# Designing a minibinder around a tryptophan on a DUF1987 protein

A loop tryptophan, with a tyrosine and several acidic residues nearby, marks the binding site on this target, a DUF1987 domain-containing protein from Bacteroidota.

Target sequence: MENYSLEASPKTPEIKFDLKQGSLQIKGWSVPENALEFYIPLMDALDKYADIAKPTTKVNIELEYFNTSTSKSIMGVLKKLERIHNGGSEVTVNWHYDKDDEDMLQAMEDYKQVVNIPIQGIVIPDKN

Starting 92-residue minibinder: MRERIIEKVKKAAKLLLEEVDFENDGRPFTLEDKVLAEALTKEMKRFNNKLGGEESKEIKSEFEDAVVNENLKELEYYAKKYLELVEEVEKQ

The two are predicted to dock like this:
Amino acid sequence: MENYSLEASPKTPEIKFDLKQGSLQIKGWSVPENALEFYIPLMDALDKYADIAKPTTKVNIELEYFNTSTSKSIMGVLKKLERIHNGGSEVTVNWHYDKDDEDMLQAMEDYKQVVNIPIQGIVIPDKN
Amino acid sequence: MRERIIEKVKKAAKLLLEEVDFENDGRPFTLEDKVLAEALTKEMKRFNNKLGGEESKEIKSEFEDAVVNENLKELEYYAKKYLELVEEVEKQ
Repeated sequence: MENYSLEASPKTPEIKFDLKQGSLQIKGWSVPENALEFYIPLMDALDKYADIAKPTTKVNIELEYFNTSTSKSIMGVLKKLERIHNGGSEVTVNWHYDKDDEDMLQAMEDYKQVVNIPIQGIVIPDKN
Repeated sequence: MRERIIEKVKKAAKLLLEEVDFENDGRPFTLEDKVLAEALTKEMKRFNNKLGGEESKEIKSEFEDAVVNENLKELEYYAKKYLELVEEVEKQ
């Protein structure tokens, strides 16, 4: 099973999905013109991973900004992770956000209400 | 917090200025134009709340009017003006 990896661009995040270790990282800005098309390969990788899911699955989401269409795609990712969790893998999601980013914190709280996997907020430390 | 706020608003402004096609004045805003404008508006709010003053609030208001009116010329002008203001604050 090959890992799924994508480098960040100015409008799209980096994605690093290590299926052998059960870790997923999404980091950066997500304002793609077509979020569905952008996220489909990750959705496919999650479907393949579900068949061989590791005992634990660690997810780190560090999105600095995302648009409404990305919000729907992130819901889809979280729903696939929920199915993986229900299938026996201990899925944990670390949601990274800036202390003063009320919108990002609210998004985390909204997602927590609609999926049954642990989502924990992690405040991104300031550089100074 | 100061450095991250400045970094994020600068990125939002630069991304809008680099990705939006301002040459075709009068064209309607695309979905991407609206997304990038909303991103900059969010970061302007954060900057204004922590580091801004009367001038940055006035520029944000003019930028928002440009968004509502779908005015590409004013959108570009006020995005540049805001970026310049942020860069001056950064030097302080």

All structures and outcomes here are computed predictions, with no experimental confirmation.

At the start, binder K11 and A12 in helix 1 and A39 in helix 2 lie against target W29, while binder R4, K8, K42 and R46 reach an acidic patch formed by target D98, D100 and D101. Each variant is built on, and compared with, the best design so far, called the parent sequence.

## Lysines at the acidic patch

With K8Y/K42E, the interface is predicted to become weaker. In the parent sequence, binder K8 forms salt bridges with target D98 and D101 and a hydrogen bond to the backbone of target E64, while binder K42 also pairs with D101. The variant cannot be placed reliably on the target. Losing positive charges and adding a negative one probably suits this patch poorly, though the pair cannot show which mutation matters more.

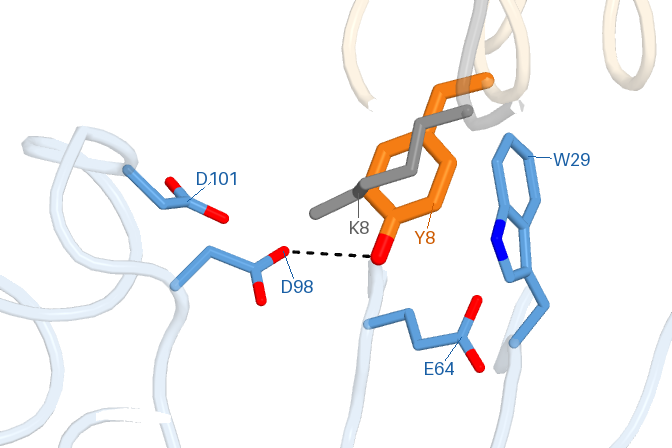
Binder K8Y, with the old side chain in gray and the new one in orange, is shown with target W29, E64, D98 and D101 in blue. Here and below, any dashes link polar atoms that lie close in one sampled model; the text counts only contacts that most of the models share.

K8L alone is predicted to destabilize the complex, and it too yields no dependable binding geometry. Leucine offers hydrocarbon but cannot replace the lysine's salt bridges or side-chain hydrogen bond, which suggests that the charged tip matters. The starting design remains the parent sequence.

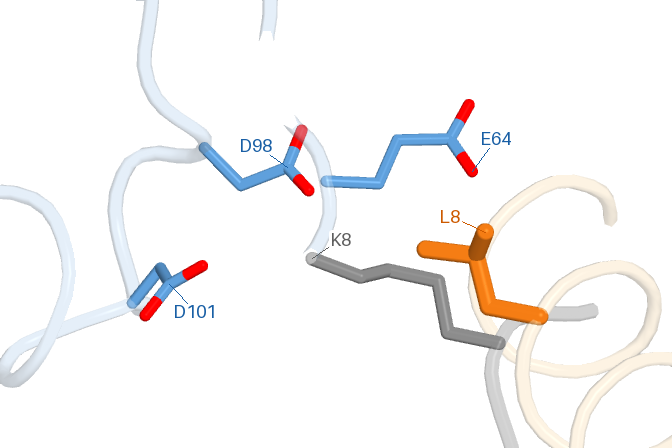
Binder K8L is shown with target E64, D98 and D101.

## Around the rim of the site

Set against the parent sequence, L15I/E32D shows superior predicted binding. Binder L15 touches target P10 and K11, whereas I15 touches P10 and W29. In helix 2, binder D32 keeps the salt bridge to target K11 and, in this model, loses the close approach to the like-charged target E33. Better packing on the tryptophan or less repulsion could explain the gain, and both mutations are carried forward.

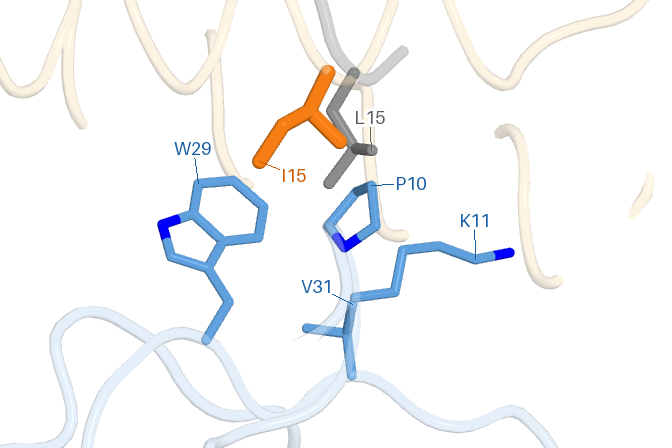
Binder L15I is shown with target P10, K11, W29 and V31.

M1S is predicted to make a poorer binder. At the binder's N-terminus, M1 rests on target K99 and makes a backbone hydrogen bond to target D126. Serine simply touches D126, and binder R4 loses its contact with target I124. The longer methionine may help seat this end of the chain, and it stays.

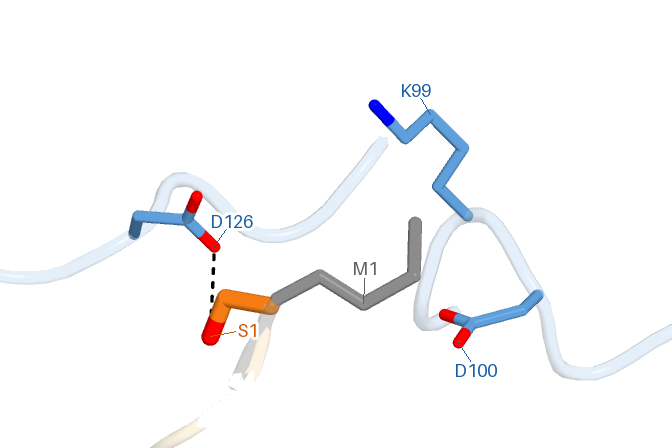
Binder M1S is shown with target K99, D100 and D126.

R46I leaves the modelled binder about as sticky as before. The helix 2 arginine forms a salt bridge with target D100, which isoleucine only grazes. Binder K50 picks up a salt bridge to that same aspartate, perhaps compensating. The parent sequence keeps R46.

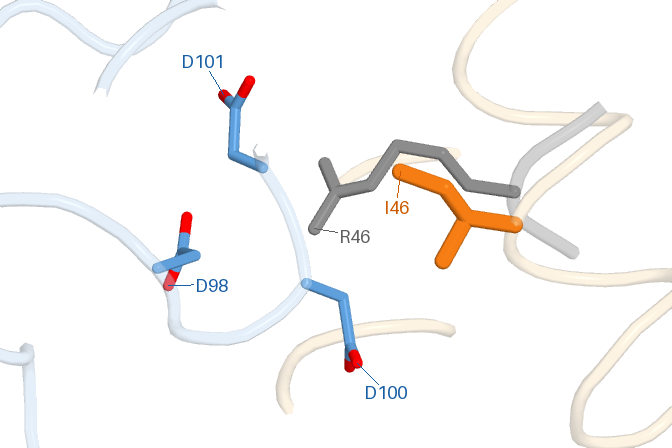
Binder R46I is shown with target D98, D100 and D101.

## Flanking the tryptophan

Under I15W, predicted binding is far worse. Binder I15 fits against target P10 and W29, but the variant has no trustworthy docked structure. A rigid indole may be too bulky for a place that accepts leucine or isoleucine.

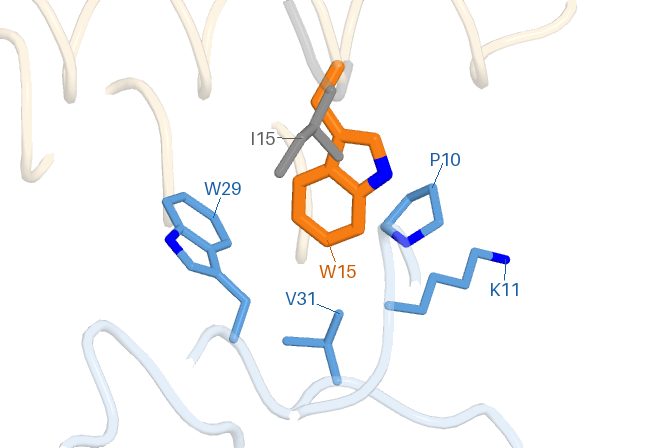
Binder I15W is shown with target P10, K11, W29 and V31.

With A39W, the computed interface is neither stronger nor weaker. Binder A39 touches target W29 and Y65, and tryptophan extends that contact to V31. Meanwhile, binder A12 and I15 lose their contacts with W29, so gains and losses may cancel. Alanine is retained.

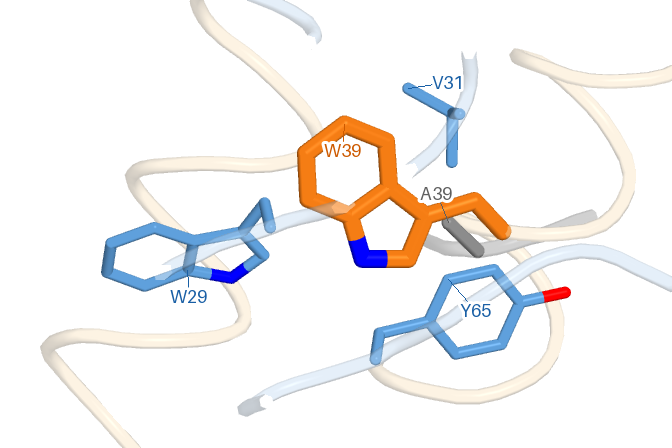
Binder A39W is shown with target W29, V31 and Y65.

A39D is predicted to destabilize the complex severely, leaving its arrangement uncertain. Since this position accepts both alanine and tryptophan, size is an unlikely cause. More plausibly, a carboxylate against target W29 and Y65 must shed water without gaining a charged partner.

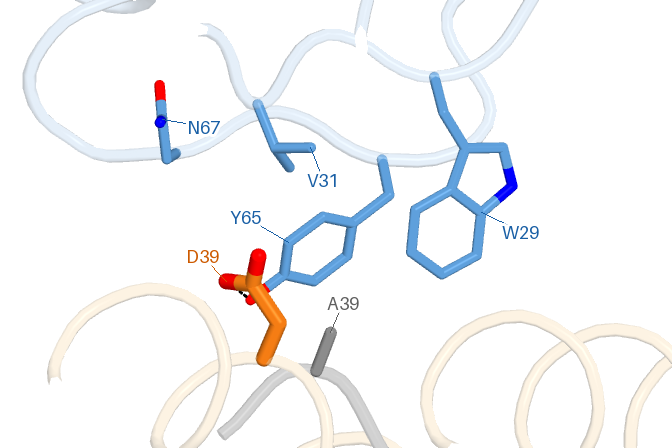
Binder A39D is shown with target W29, V31, Y65 and N67.

Compared with the parent sequence, I15M/R46N is far inferior in predicted binding. It replaces the branched side chain on target P10 and W29 with a flexible one and removes the charge paired with target D100. No reliable new contacts are available to explain the result. The earlier tolerance of R46I casts suspicion on methionine, but asparagine may carry its own cost, and neither mutation is kept.

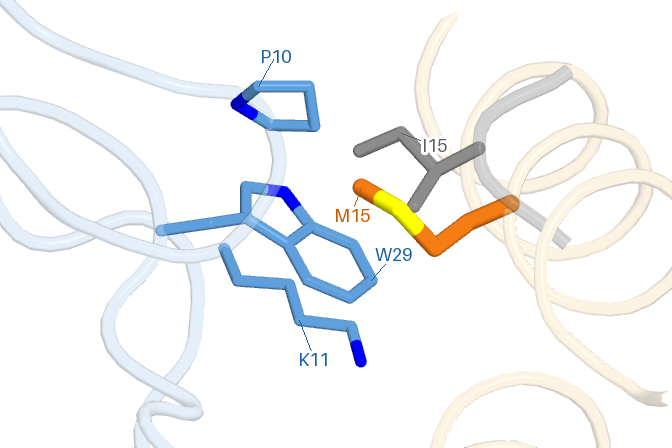
Binder I15M is shown with target P10, K11 and W29.

## The target's C-terminal tail

E3Q/E7I is predicted to make a better binder. Binder E3, in the N-terminal loop, touches target K127 and N128, and binder E7, in helix 1, forms a salt bridge with K127. Neither replacement holds a consistent contact with the target, so contacts do not explain the gain. Reducing negative charge near an acidic target is one possibility. Both mutations join the parent sequence.

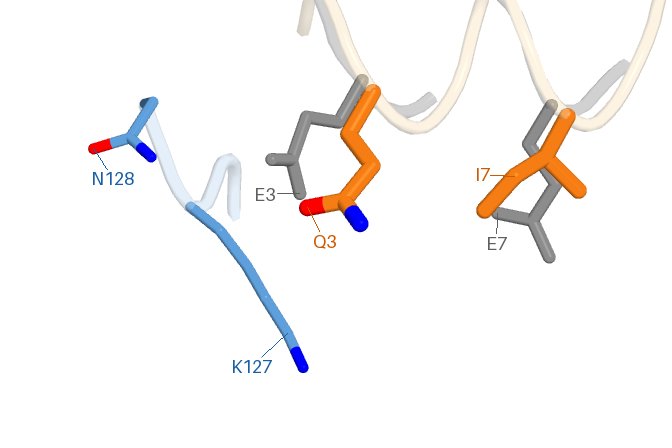
Binder E3Q/E7I is shown with target K127 and N128.

## The aromatic pair and its neighbors

Under E43M, predicted binding is better. Binder E43, in helix 2, has no persistent partner on the target, whereas methionine lies against target W29 and Y65. It probably helps by covering these rings with nonpolar surface, and removing another negative charge may contribute. M43 is carried forward.

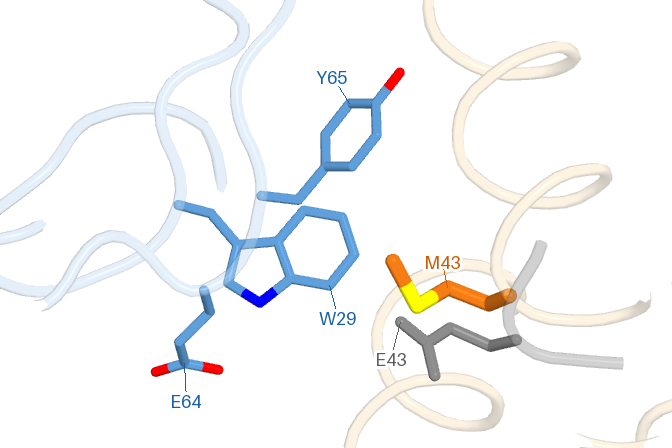
Binder E43M is shown with target W29, E64 and Y65.

With K42Y, the expected strength of the interface is about the same. In the current parent sequence, binder K42 touches target Y65 but no longer pairs with D101. Tyrosine keeps that contact, reaches target D101 and D103, and hydrogen-bonds to D101 and the backbone of target M104. These added contacts bring no clear benefit, so K42 stays.

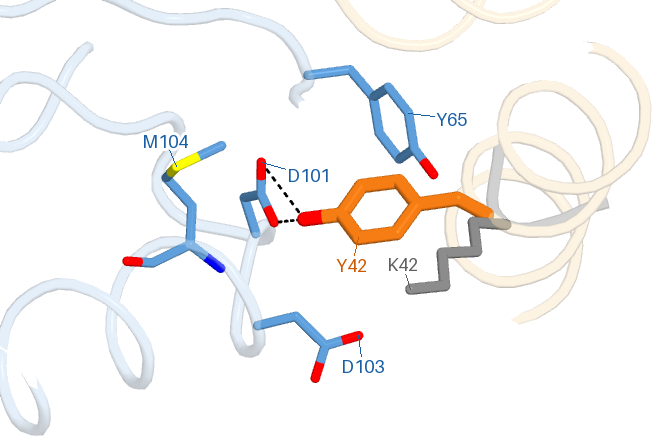
Binder K42Y is shown with target Y65, D101, D103 and M104.

K11R/V35A leaves the predicted stability of the complex essentially unchanged. Binder R11 keeps the lysine's contact with target W29 and adds hydrogen bonds to the backbone of target S9 and P10. In helix 2, A35 gives up the valine's packing against target V31 and N67. The effects may offset each other or may both be small, and neither mutation is adopted.

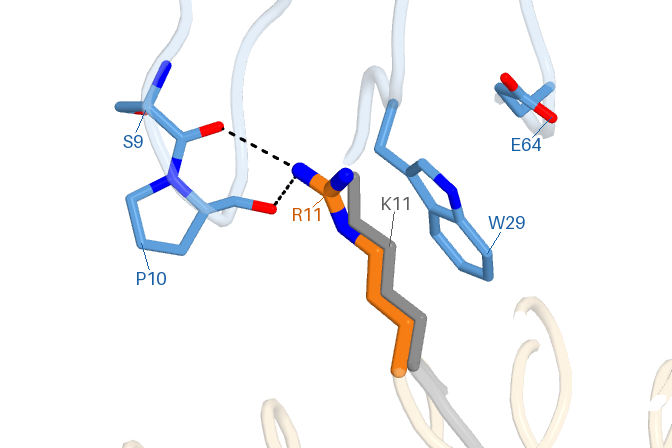
Binder K11R is shown with target S9, P10, W29 and E64.

Set against the parent sequence, M43F has superior computed binding. Phenylalanine touches target W29 and Y65, as methionine does, but its rigid, flat ring may fit them better. Binder A39 also regains contact with W29, and binder K8 and K11 form salt bridges with target E64. F43 enters the parent sequence.

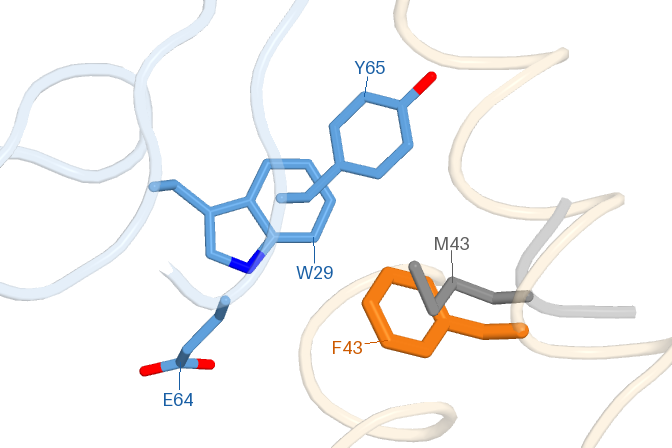
Binder M43F is shown with target W29, E64 and Y65.

F43M/E74K is predicted to give a poorer binder. Here methionine touches target Y65 but not W29, and the salt bridges to target E64 disappear. Binder position 74, in helix 4, makes no lasting target contact as either residue. The preceding variant suggests that losing phenylalanine is responsible, although an effect of E74K cannot be excluded.

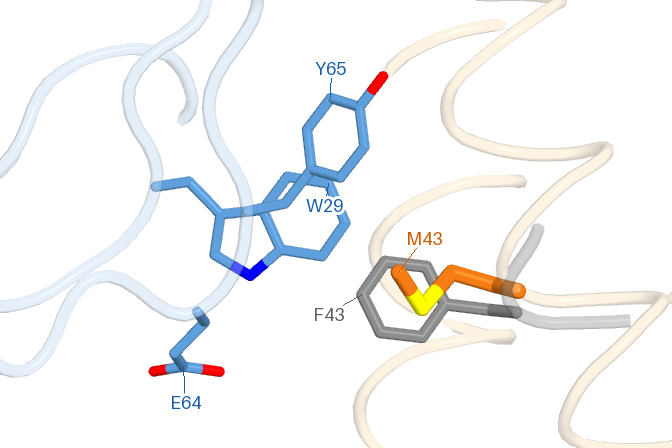
Binder F43M is shown with target W29, E64 and Y65.

I15W/R46K renders the modelled binder far less sticky. In the parent sequence, I15 meets target P10 and W29, and R46 forms salt bridges with target D98, D100 and D101. The variant's placement is too uncertain to read contacts from. Lysine preserves the charge, and I15W alone causes a large predicted loss in an earlier parent sequence, so tryptophan is the likelier cause.

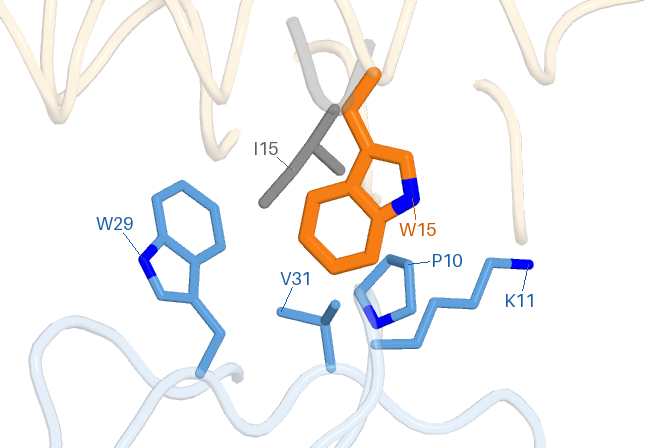
Binder I15W is shown with target P10, K11, W29 and V31.

## What the target wants from a binder

The best design overall carries E3Q/E7I/L15I/E32D/E43F and is predicted to bind far better than the start, with a confidently modelled interface.

Final sequence: MRQRIIIKVKKAAKILLEEVDFENDGRPFTLDDKVLAEALTKFMKRFNNKLGGEESKEIKSEFEDAVVNENLKELEYYAKKYLELVEEVEKQ

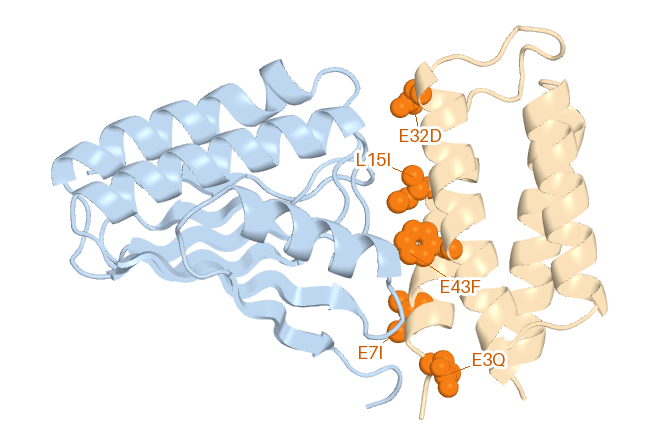
The whole final complex is shown with the target in pale blue, the binder in pale orange and the side chains that differ from the start as orange spheres.

The predictions favor a nonpolar cover over target P10, W29 and Y65, supplied by binder A12, I15, A39 and F43. At binder position 43, they prefer phenylalanine to methionine and methionine to glutamate. Position 15 suits a medium-sized branched side chain and should avoid tryptophan. Position 39 accepts alanine or tryptophan and should avoid aspartate.

Around this core, the predictions favor positive charge facing the target's acidic residues, provided by binder R4, K8, K11, K42, R46 and K50. The case is clearest for K8, while K42 and R46 each tolerate an uncharged replacement. At the rim, the models favor methionine over serine at position 1 and the uncharged Q3/I7 pair over glutamates. Binder D32 keeps an acid opposite target K11, though its contribution is never separated from that of I15.